This site on CutA, a divalent-cation tolerance protein from Actinomycetota, mixes aromatic and aliphatic side chains with acidic and basic ones. A binder must cover the nonpolar surface without stranding the charges beside it. All structures and outcomes here are computed by prediction, and none is measured in an assay.

Target sequence: MTEAALILVSCVSEEEARTIARGLVDLGFAAGVQRFPITSVYTWRGQVVEDPEWLLVIKTRADRFHDVERFVREHHSYEVPQMVMVPITAGHAPYLAWIDEHTA

Starting design, a helical minibinder of 83 residues: SELEEIIEKIEKSLESEQKIIFRRKMQFIEYYIAKAKKGEITEEEREEFMKLVAYMKKFLRKYVSPEDVEELIRLLLELMAEN

Modelled complex:
């Protein structure tokens, strides 16, 4: 039995985020994807930097992680994208059903 | 260090978006070098390191002088080979 999950991916640009989001939905690897600008704060060479990036929140079934990862790696500017999966432990039942039904 | 100097030189020659890409690619290249220094790197991870360096070279060739690209690549390969 598969459970719904969120996959979070950071992208360098809106265009990259848009391309990946549309592709994931078109191929059925995700039921839906939200994308929005973020500021990434991290240490680079002993200094704190703040870089504009774009976050994808990918609504899918957990068993699609490999398919999502492969697609993202093929279309991402970074060979190792910032990508994690978070299981959905509770949600509105009709919405969770929607995710399952629209993930191929 | 020679590595820090070439990284700074390359970064200065890149535009904002390219700088972000360069920084993110370097994070994982250096992650594998750090694992090698600790004696924790697997052969599979050494192969992954080599792929990441190849991708970095291909990316930088579009924006950075061949001399600076080759210097960075040489230094990264030397660090891995030492460990």
């Amino acid at each position: 039995m598969t459970e719904a999950a969120l996959i979070l991916v950071s992208c360098v640009s809106e265009e990259e985020a848009r391309t990946i989001a549309r592709g994931l939905v078109d191929l059925g690897f995700a039921a839906g994807v939200q994308r929005f600008p973020i500021t990434s704060v991290y240490t680079w060479r002993g200094q704190v930097v703040e870089d504009p990036e774009w976050l994808l929140v990918i609504k899918t079934r957990a068993d699609r992680f490999h398919d999502v990862e492969r697609f993202v790696r093929e279309h991402h500017s970074y060979e190792v994208p910032q990508m994690v999966m978070v299981p959905i432990t509770a949600g509105h039942a009709p919405y969770l059903a929607w995710i399952d039904e629209h993930t191929a | 260090s020679e590595l820090e100097e070439i990284i700074e030189k390359i970064e200065k020659s890149l535009e904002s978006e390219q700088k972000i890409i360069f920084r993110r690619k370097m994070q994982f290249i250096e992650y594998y070098i750090a694992k090698a220094k600790k004696g924790e790197i697997t052969e599979e991870e050494r192969e992954e390191f080599m792929k990441l360096v190849a991708y970095m070279k291909k990316f930088l060739r579009k924006y950075v002088s061949p001399e600076d690209v080759e210097e960075l690549i040489r230094l990264l390969l030397e660090l891995m080979a030492e460990n």

Each mutant is made from the incumbent, the best binder so far, and compared with it.

The first mutation is isoleucine 20 to alanine, in the binder's second helix, where Ile20 rests against the target's Val12, Asp51, Pro52 and Glu53. Once it is introduced, the predicted interaction weakens. No reliable pose emerges, plausibly because a methyl group cannot fill the space.

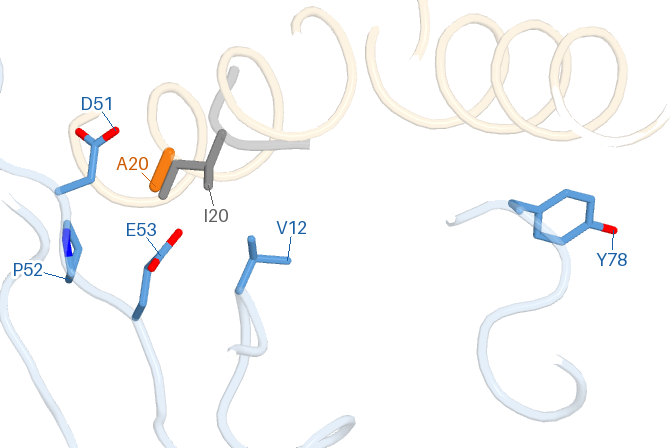
Isoleucine 20 to alanine near target Val12, Asp51, Pro52 and Glu53, with the old side chain gray, the new one orange and target residues blue. The close-ups each come from a single predicted structure, whose polar contacts are dashed; the text goes by what most predictions agree on, which may be fewer bonds.

The next mutant combines isoleucine 21 to phenylalanine, methionine 26 to tyrosine and glutamine 27 to tryptophan. On the target, the original residues respectively contact Val12 and Ser77, lie against Trp44, and graze Tyr42. This variant loses predicted affinity. Its placement is uncertain, and the added rings may crowd the interface.

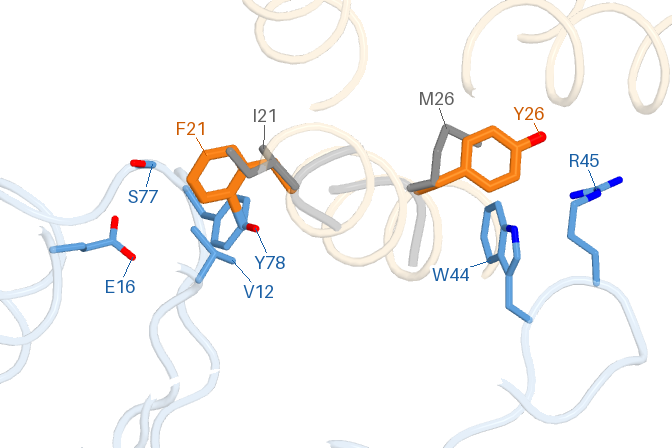
Isoleucine 21 to phenylalanine and methionine 26 to tyrosine, with target Val12, Trp44, Ser77 and Tyr78.

Glutamate 17 to methionine, phenylalanine 28 to tyrosine and glutamate 30 to lysine alter residues that meet the target's Val12, Val80 and Arg45, respectively. The modelled interaction loses strength against the incumbent. The pose is unresolved, though turning a salt bridge with Arg45 into a pairing of like charges is a plausible liability.

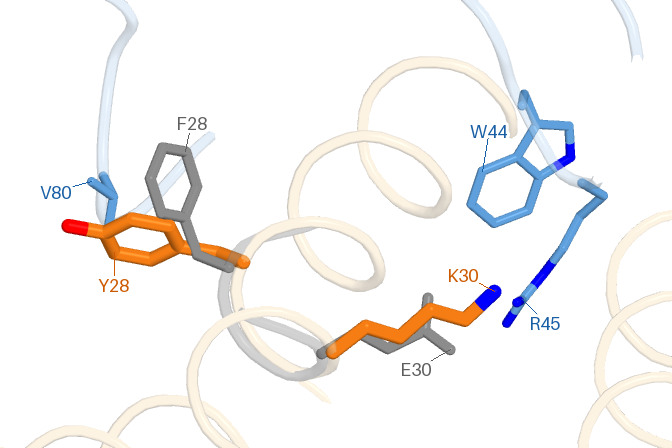
Phenylalanine 28 to tyrosine and glutamate 30 to lysine, overlaid on the earlier design's pose, with target Arg45 and Val80.

Arginine 24 to tryptophan replaces a side chain that lies along the target's Tyr42 and Tyr78 and pairs with its Glu53. The mutation is expected to lower affinity. No dependable complex results, and an indole presumably cannot replace arginine's combination of reach and charge.

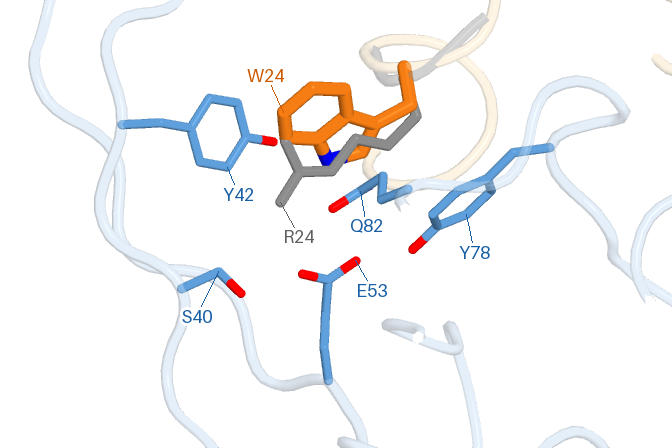
Arginine 24 to tryptophan, with target Tyr42, Glu53 and Tyr78.

Isoleucine 20 to valine and phenylalanine 28 to leucine trim the contacts with the target's Val12 and Pro52 patch and its Val80, respectively. With both introduced, the computed interaction weakens. The binder has no clear placement, perhaps because the smaller side chains leave gaps.

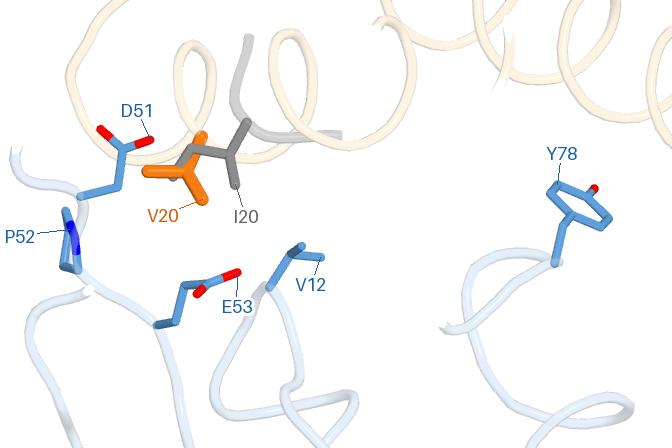
Isoleucine 20 to valine, with target Val12, Asp51, Pro52 and Glu53.

Isoleucine 7 to tryptophan, in the first helix, accompanies arginine 23 to tryptophan. Both original residues touch the target's Trp44, with Ile7 also reaching its Arg45 and Arg23 pairing with its Asp51. The mutant loses predicted affinity. Its geometry is uncertain, and either added bulk or lost charge could be responsible.

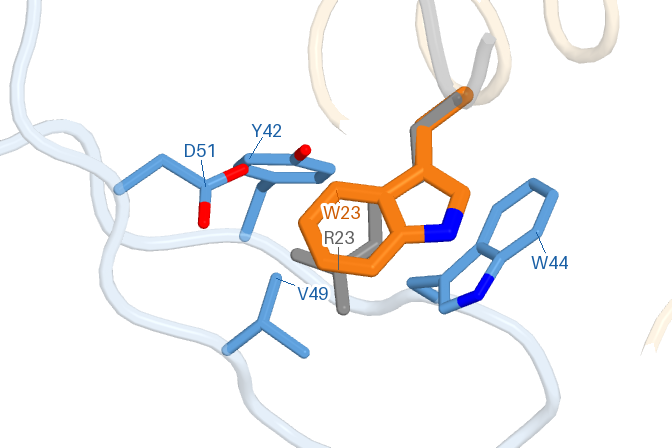
Arginine 23 to tryptophan, overlaid on the earlier design's pose, with target Trp44 and Asp51.

Phenylalanine 22 to valine, phenylalanine 28 to leucine and leucine 52 to valine come together. On the target, the old residues respectively brush Trp44, cover Val80, and contact Glu79 and Val80 from the third helix. The predicted interaction falls below the incumbent's. No pose is trustworthy, and reduced nonpolar bulk is a possible cause.

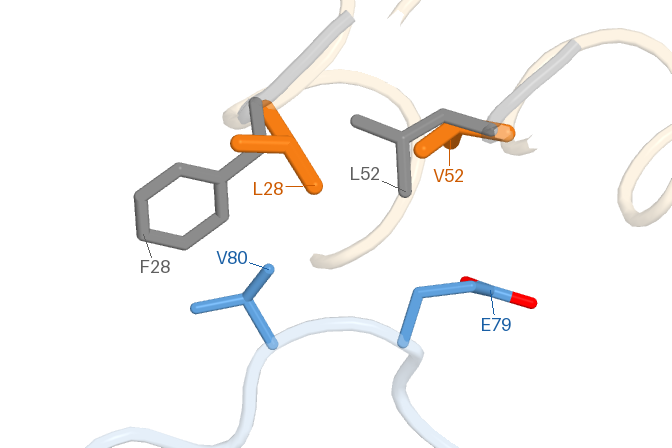
Phenylalanine 28 to leucine and leucine 52 to valine, with target Glu79 and Val80.

The following mutant carries glutamate 11 to proline, arginine 23 to isoleucine and tyrosine 55 to phenylalanine. The original residues respectively hydrogen-bond to the target's Trp44, pair with its Asp51 and lean on its Glu79. These mutations are expected to lower affinity. The complex is poorly defined; proline may disturb the first helix, and isoleucine cannot form a salt bridge.

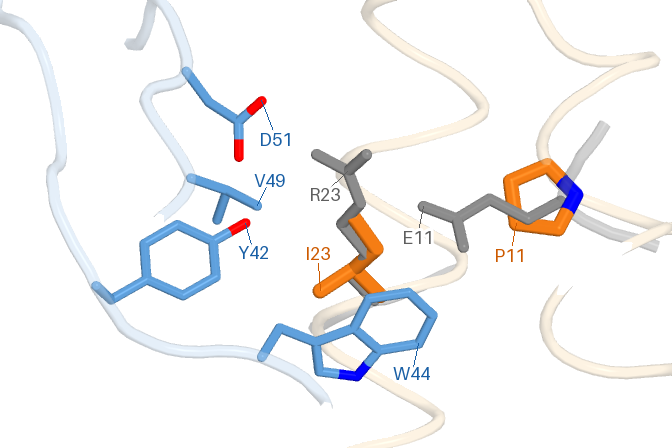
Arginine 23 to isoleucine and glutamate 11 to proline, with target Trp44 and Asp51.

Arginine 24 to methionine joins phenylalanine 28 to leucine, changing the partners of the target's Glu53 and Val80. Once they are introduced, the modelled interaction weakens. No convincing pose is found. Methionine retains a flexible chain but no charge, although the leucine may also contribute.

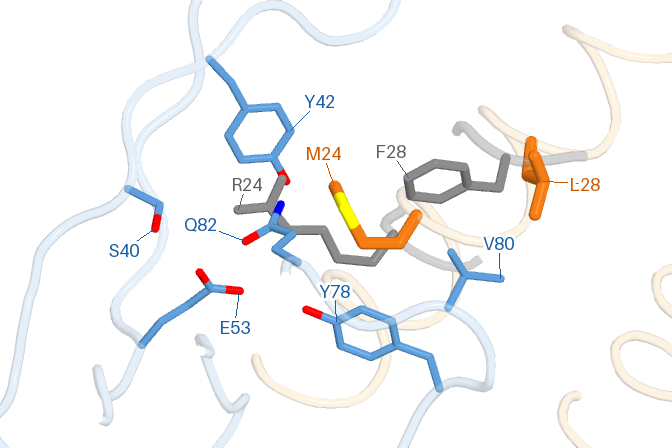
Arginine 24 to methionine and phenylalanine 28 to leucine, with target Tyr42, Glu53, Tyr78 and Val80.

Tyrosine 55 to asparagine removes a ring that rests on the target's Glu79. This variant gains substantially in predicted affinity and becomes the incumbent. Asn55 hydrogen-bonds to Glu79, suggesting that a compact amide suits this carboxylate better. Elsewhere, binder Gln27 gains a hydrogen bond to the backbone of target Thr43 and contact with Trp44, while binder Glu4 loses its salt bridge to Arg45.

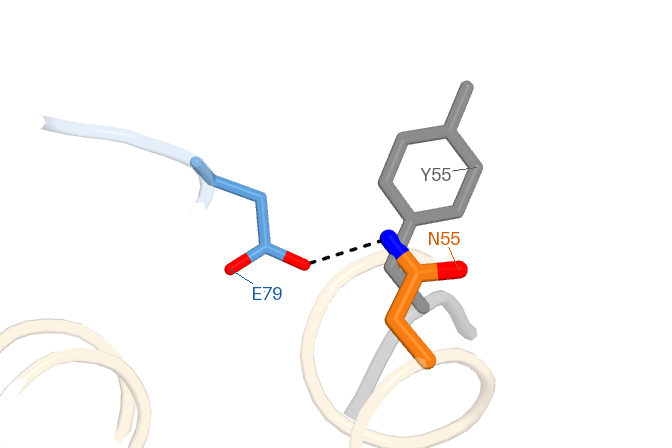
Tyrosine 55 to asparagine, with target Glu79.

Lysine 25 to alanine changes a residue that forms a salt bridge with the same Glu79. The computed interaction loses strength against the incumbent. Ala25 makes no lasting target contact, and new packing of binder Ile20 and Ile21 against target Tyr78 apparently fails to offset the missing ion pair.

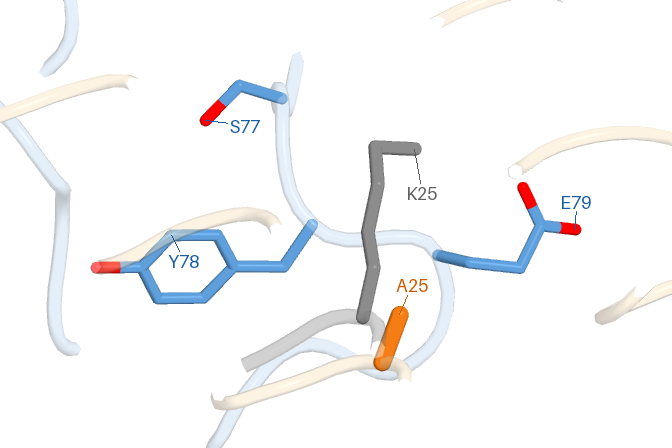
Lysine 25 to alanine, with target Ser77, Tyr78 and Glu79.

Lysine 25 to arginine and leucine 52 to tyrosine, both at contacts with target Glu79, are combined with asparagine 83 to histidine, off the interface. They are expected to leave affinity about intact, and the incumbent stays. Arg25 keeps the salt bridge and hydrogen-bonds to the backbone of target Ser77, while Tyr52 extends to Val80. Binder Lys51 now approaches target Arg73, and this repulsion may offset the gains.

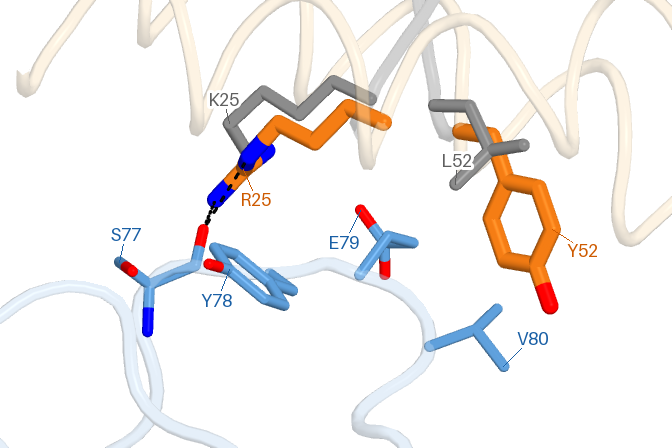
Lysine 25 to arginine and leucine 52 to tyrosine, with target Ser77, Glu79 and Val80.

Arginine 24 to valine and asparagine 55 to lysine replace the partners in the salt bridge to target Glu53 and the hydrogen bond to Glu79. With both introduced, the predicted interaction weakens sharply. Val24 retains only Tyr78, and Lys55 touches Glu79 without forming a salt bridge. Both polar losses probably matter, but their shares are unknown.

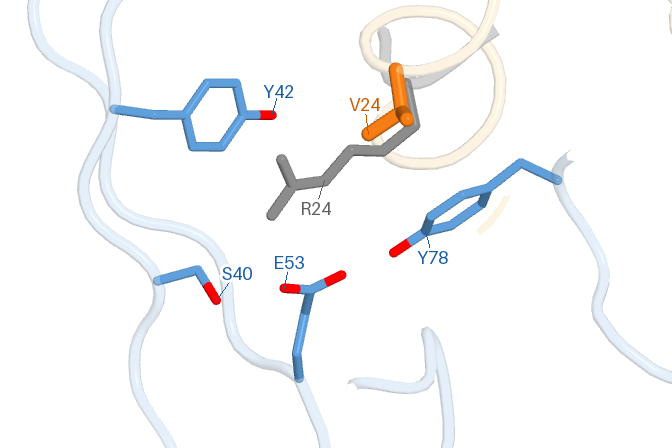
Arginine 24 to valine, with target Tyr42, Glu53 and Tyr78.

Arginine 23 to lysine comes with glutamate 30 to aspartate. Arg23 contacts the target's Trp44 and Val49 and pairs with Asp51, while Glu30 pairs with its Arg45. The mutant gains predicted affinity and becomes the incumbent. Both salt bridges survive, the Val49 contact goes, and binder Ile21 and Lys25 gain contact with target Tyr78. The shorter pair may let the helix seat better, though neither mutation is tested alone.

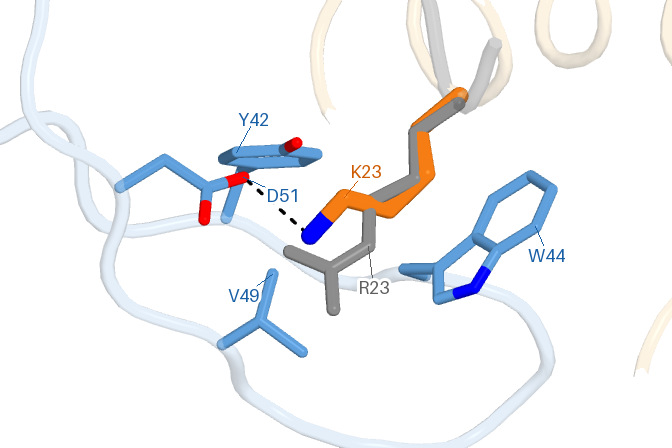
Arginine 23 to lysine, with target Trp44, Val49 and Asp51.

Glutamate 17 to alanine and leucine 52 to tyrosine alter contacts with the target's Val12 and Glu79, respectively. The modelled interaction is weaker than the incumbent's. Tyr52 adds Val80, but Ala17 scarcely reaches Val12, binder Ile21 leaves Tyr78, and binder Lys25 loses its hydrogen bond to the Ser77 backbone. Since Tyr52 was tolerated earlier, the alanine is the likelier cause.

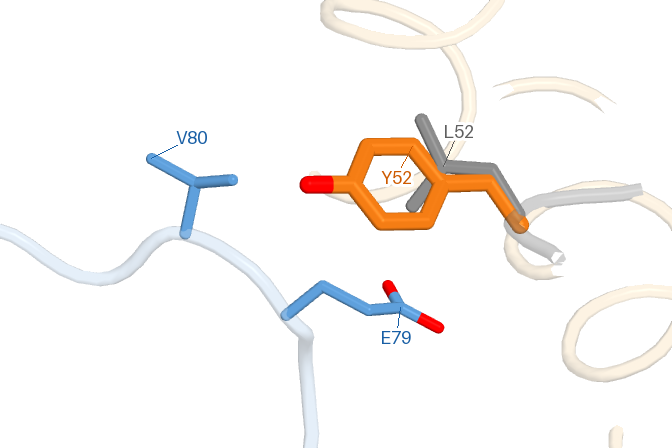
Leucine 52 to tyrosine, with target Glu79 and Val80.

Next come isoleucine 21 to leucine, phenylalanine 28 to leucine and leucine 52 to glutamate. On the target, the old residues respectively touch Val12, Ser77 and Tyr78; Val80; and Glu79. The combination is expected to lower affinity greatly. Leu21 keeps only Tyr78, Leu28 leaves Val80, and Glu52 sets a negative charge beside Glu79, which loses its hydrogen bond from binder Asn55. Poorer packing and repulsion probably compound each other.

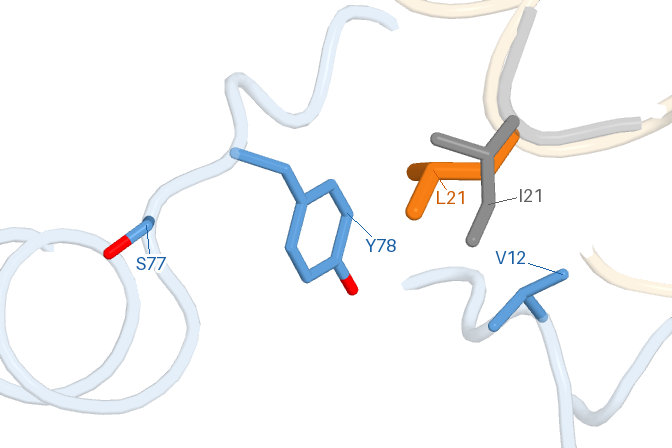
Isoleucine 21 to leucine, with target Val12, Ser77 and Tyr78.

Glutamate 11 to methionine replaces a residue that both touches and hydrogen-bonds to target Trp44. Once it is introduced, the predicted interaction persists essentially unaltered, and the incumbent stays. Met11 only grazes Trp44 and binder Ile7 loses contact with it, but a new backbone hydrogen bond from binder Lys23 to Trp44 may compensate.

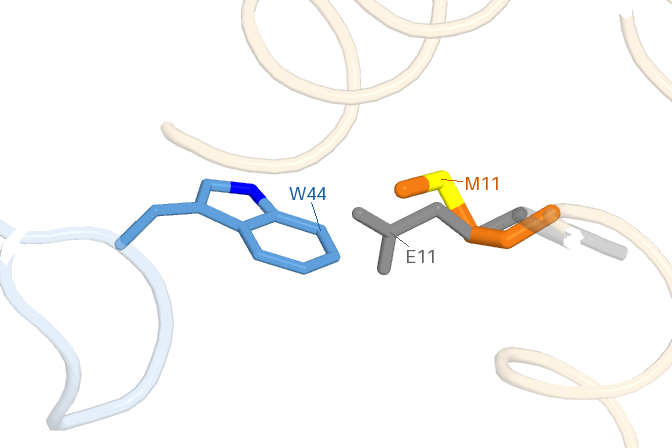
Glutamate 11 to methionine, with target Trp44.

Glutamate 5 to lysine, off the interface, is combined with lysine 25 to arginine and leucine 52 to tyrosine. Lys25 engages the target's Ser77, Tyr78 and Glu79, and Leu52 touches Glu79. This variant gains predicted affinity and becomes the incumbent. Arg25 preserves those contacts and Tyr52 adds Val80, while Lys5 stays clear of the target and binder Lys51 again nears Arg73. Better coverage of Val80 may help, but the same arginine and tyrosine brought no gain in an earlier background, so the contacts do not fully explain the result.

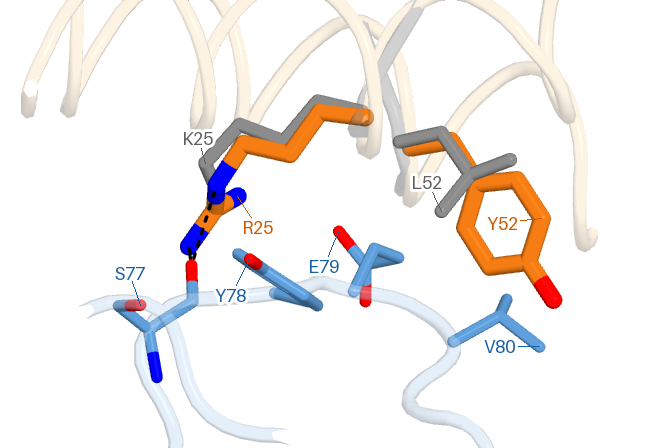
Lysine 25 to arginine and leucine 52 to tyrosine, with target Ser77, Tyr78, Glu79 and Val80.

This mutant is the best overall, carrying Lys5, Lys23, Arg25, Asp30, Tyr52 and Asn55. Its interface is confidently modelled, and its predicted binding far exceeds that of the start.

Final design: SELEKIIEKIEKSLESEQKIIFKRRMQFIDYYIAKAKKGEITEEEREEFMKYVANMKKFLRKYVSPEDVEELIRLLLELMAEN

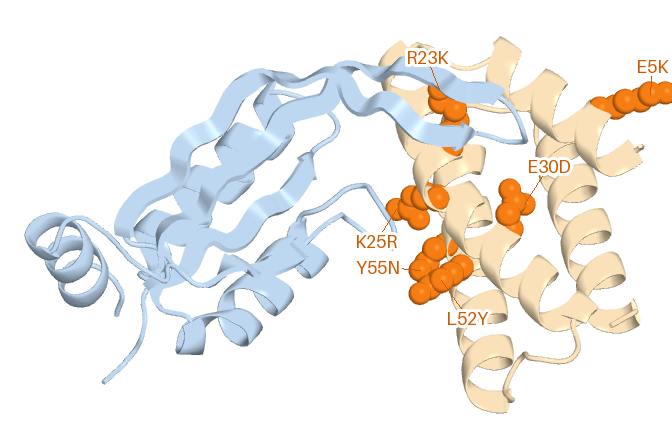
The final complex, with the target pale blue, the binder pale orange and side chains that differ from the start as orange spheres.

The predictions favor a second helix that matches the target's charges: lysine at binder position 23 for Asp51, arginine at 24 for Glu53 and the neighboring tyrosines, a basic residue at 25 for Glu79, and an acid at 30 for Arg45. They also favor Ile20 and Ile21 against the target's Val12 and Phe28 over its Val80, although only position 20 is tested alone. In the third helix, asparagine at 55 beside target Glu79 gives the clearest single gain, and position 52 accepts leucine or tyrosine. The hydrogen bond from binder Glu11 appears dispensable. The predictions disfavor shrinking Ile20 or removing the charge at 24 or 25 and, on the weaker evidence of combined mutations, crowding target Trp44 with large rings or placing an acid beside its Glu79.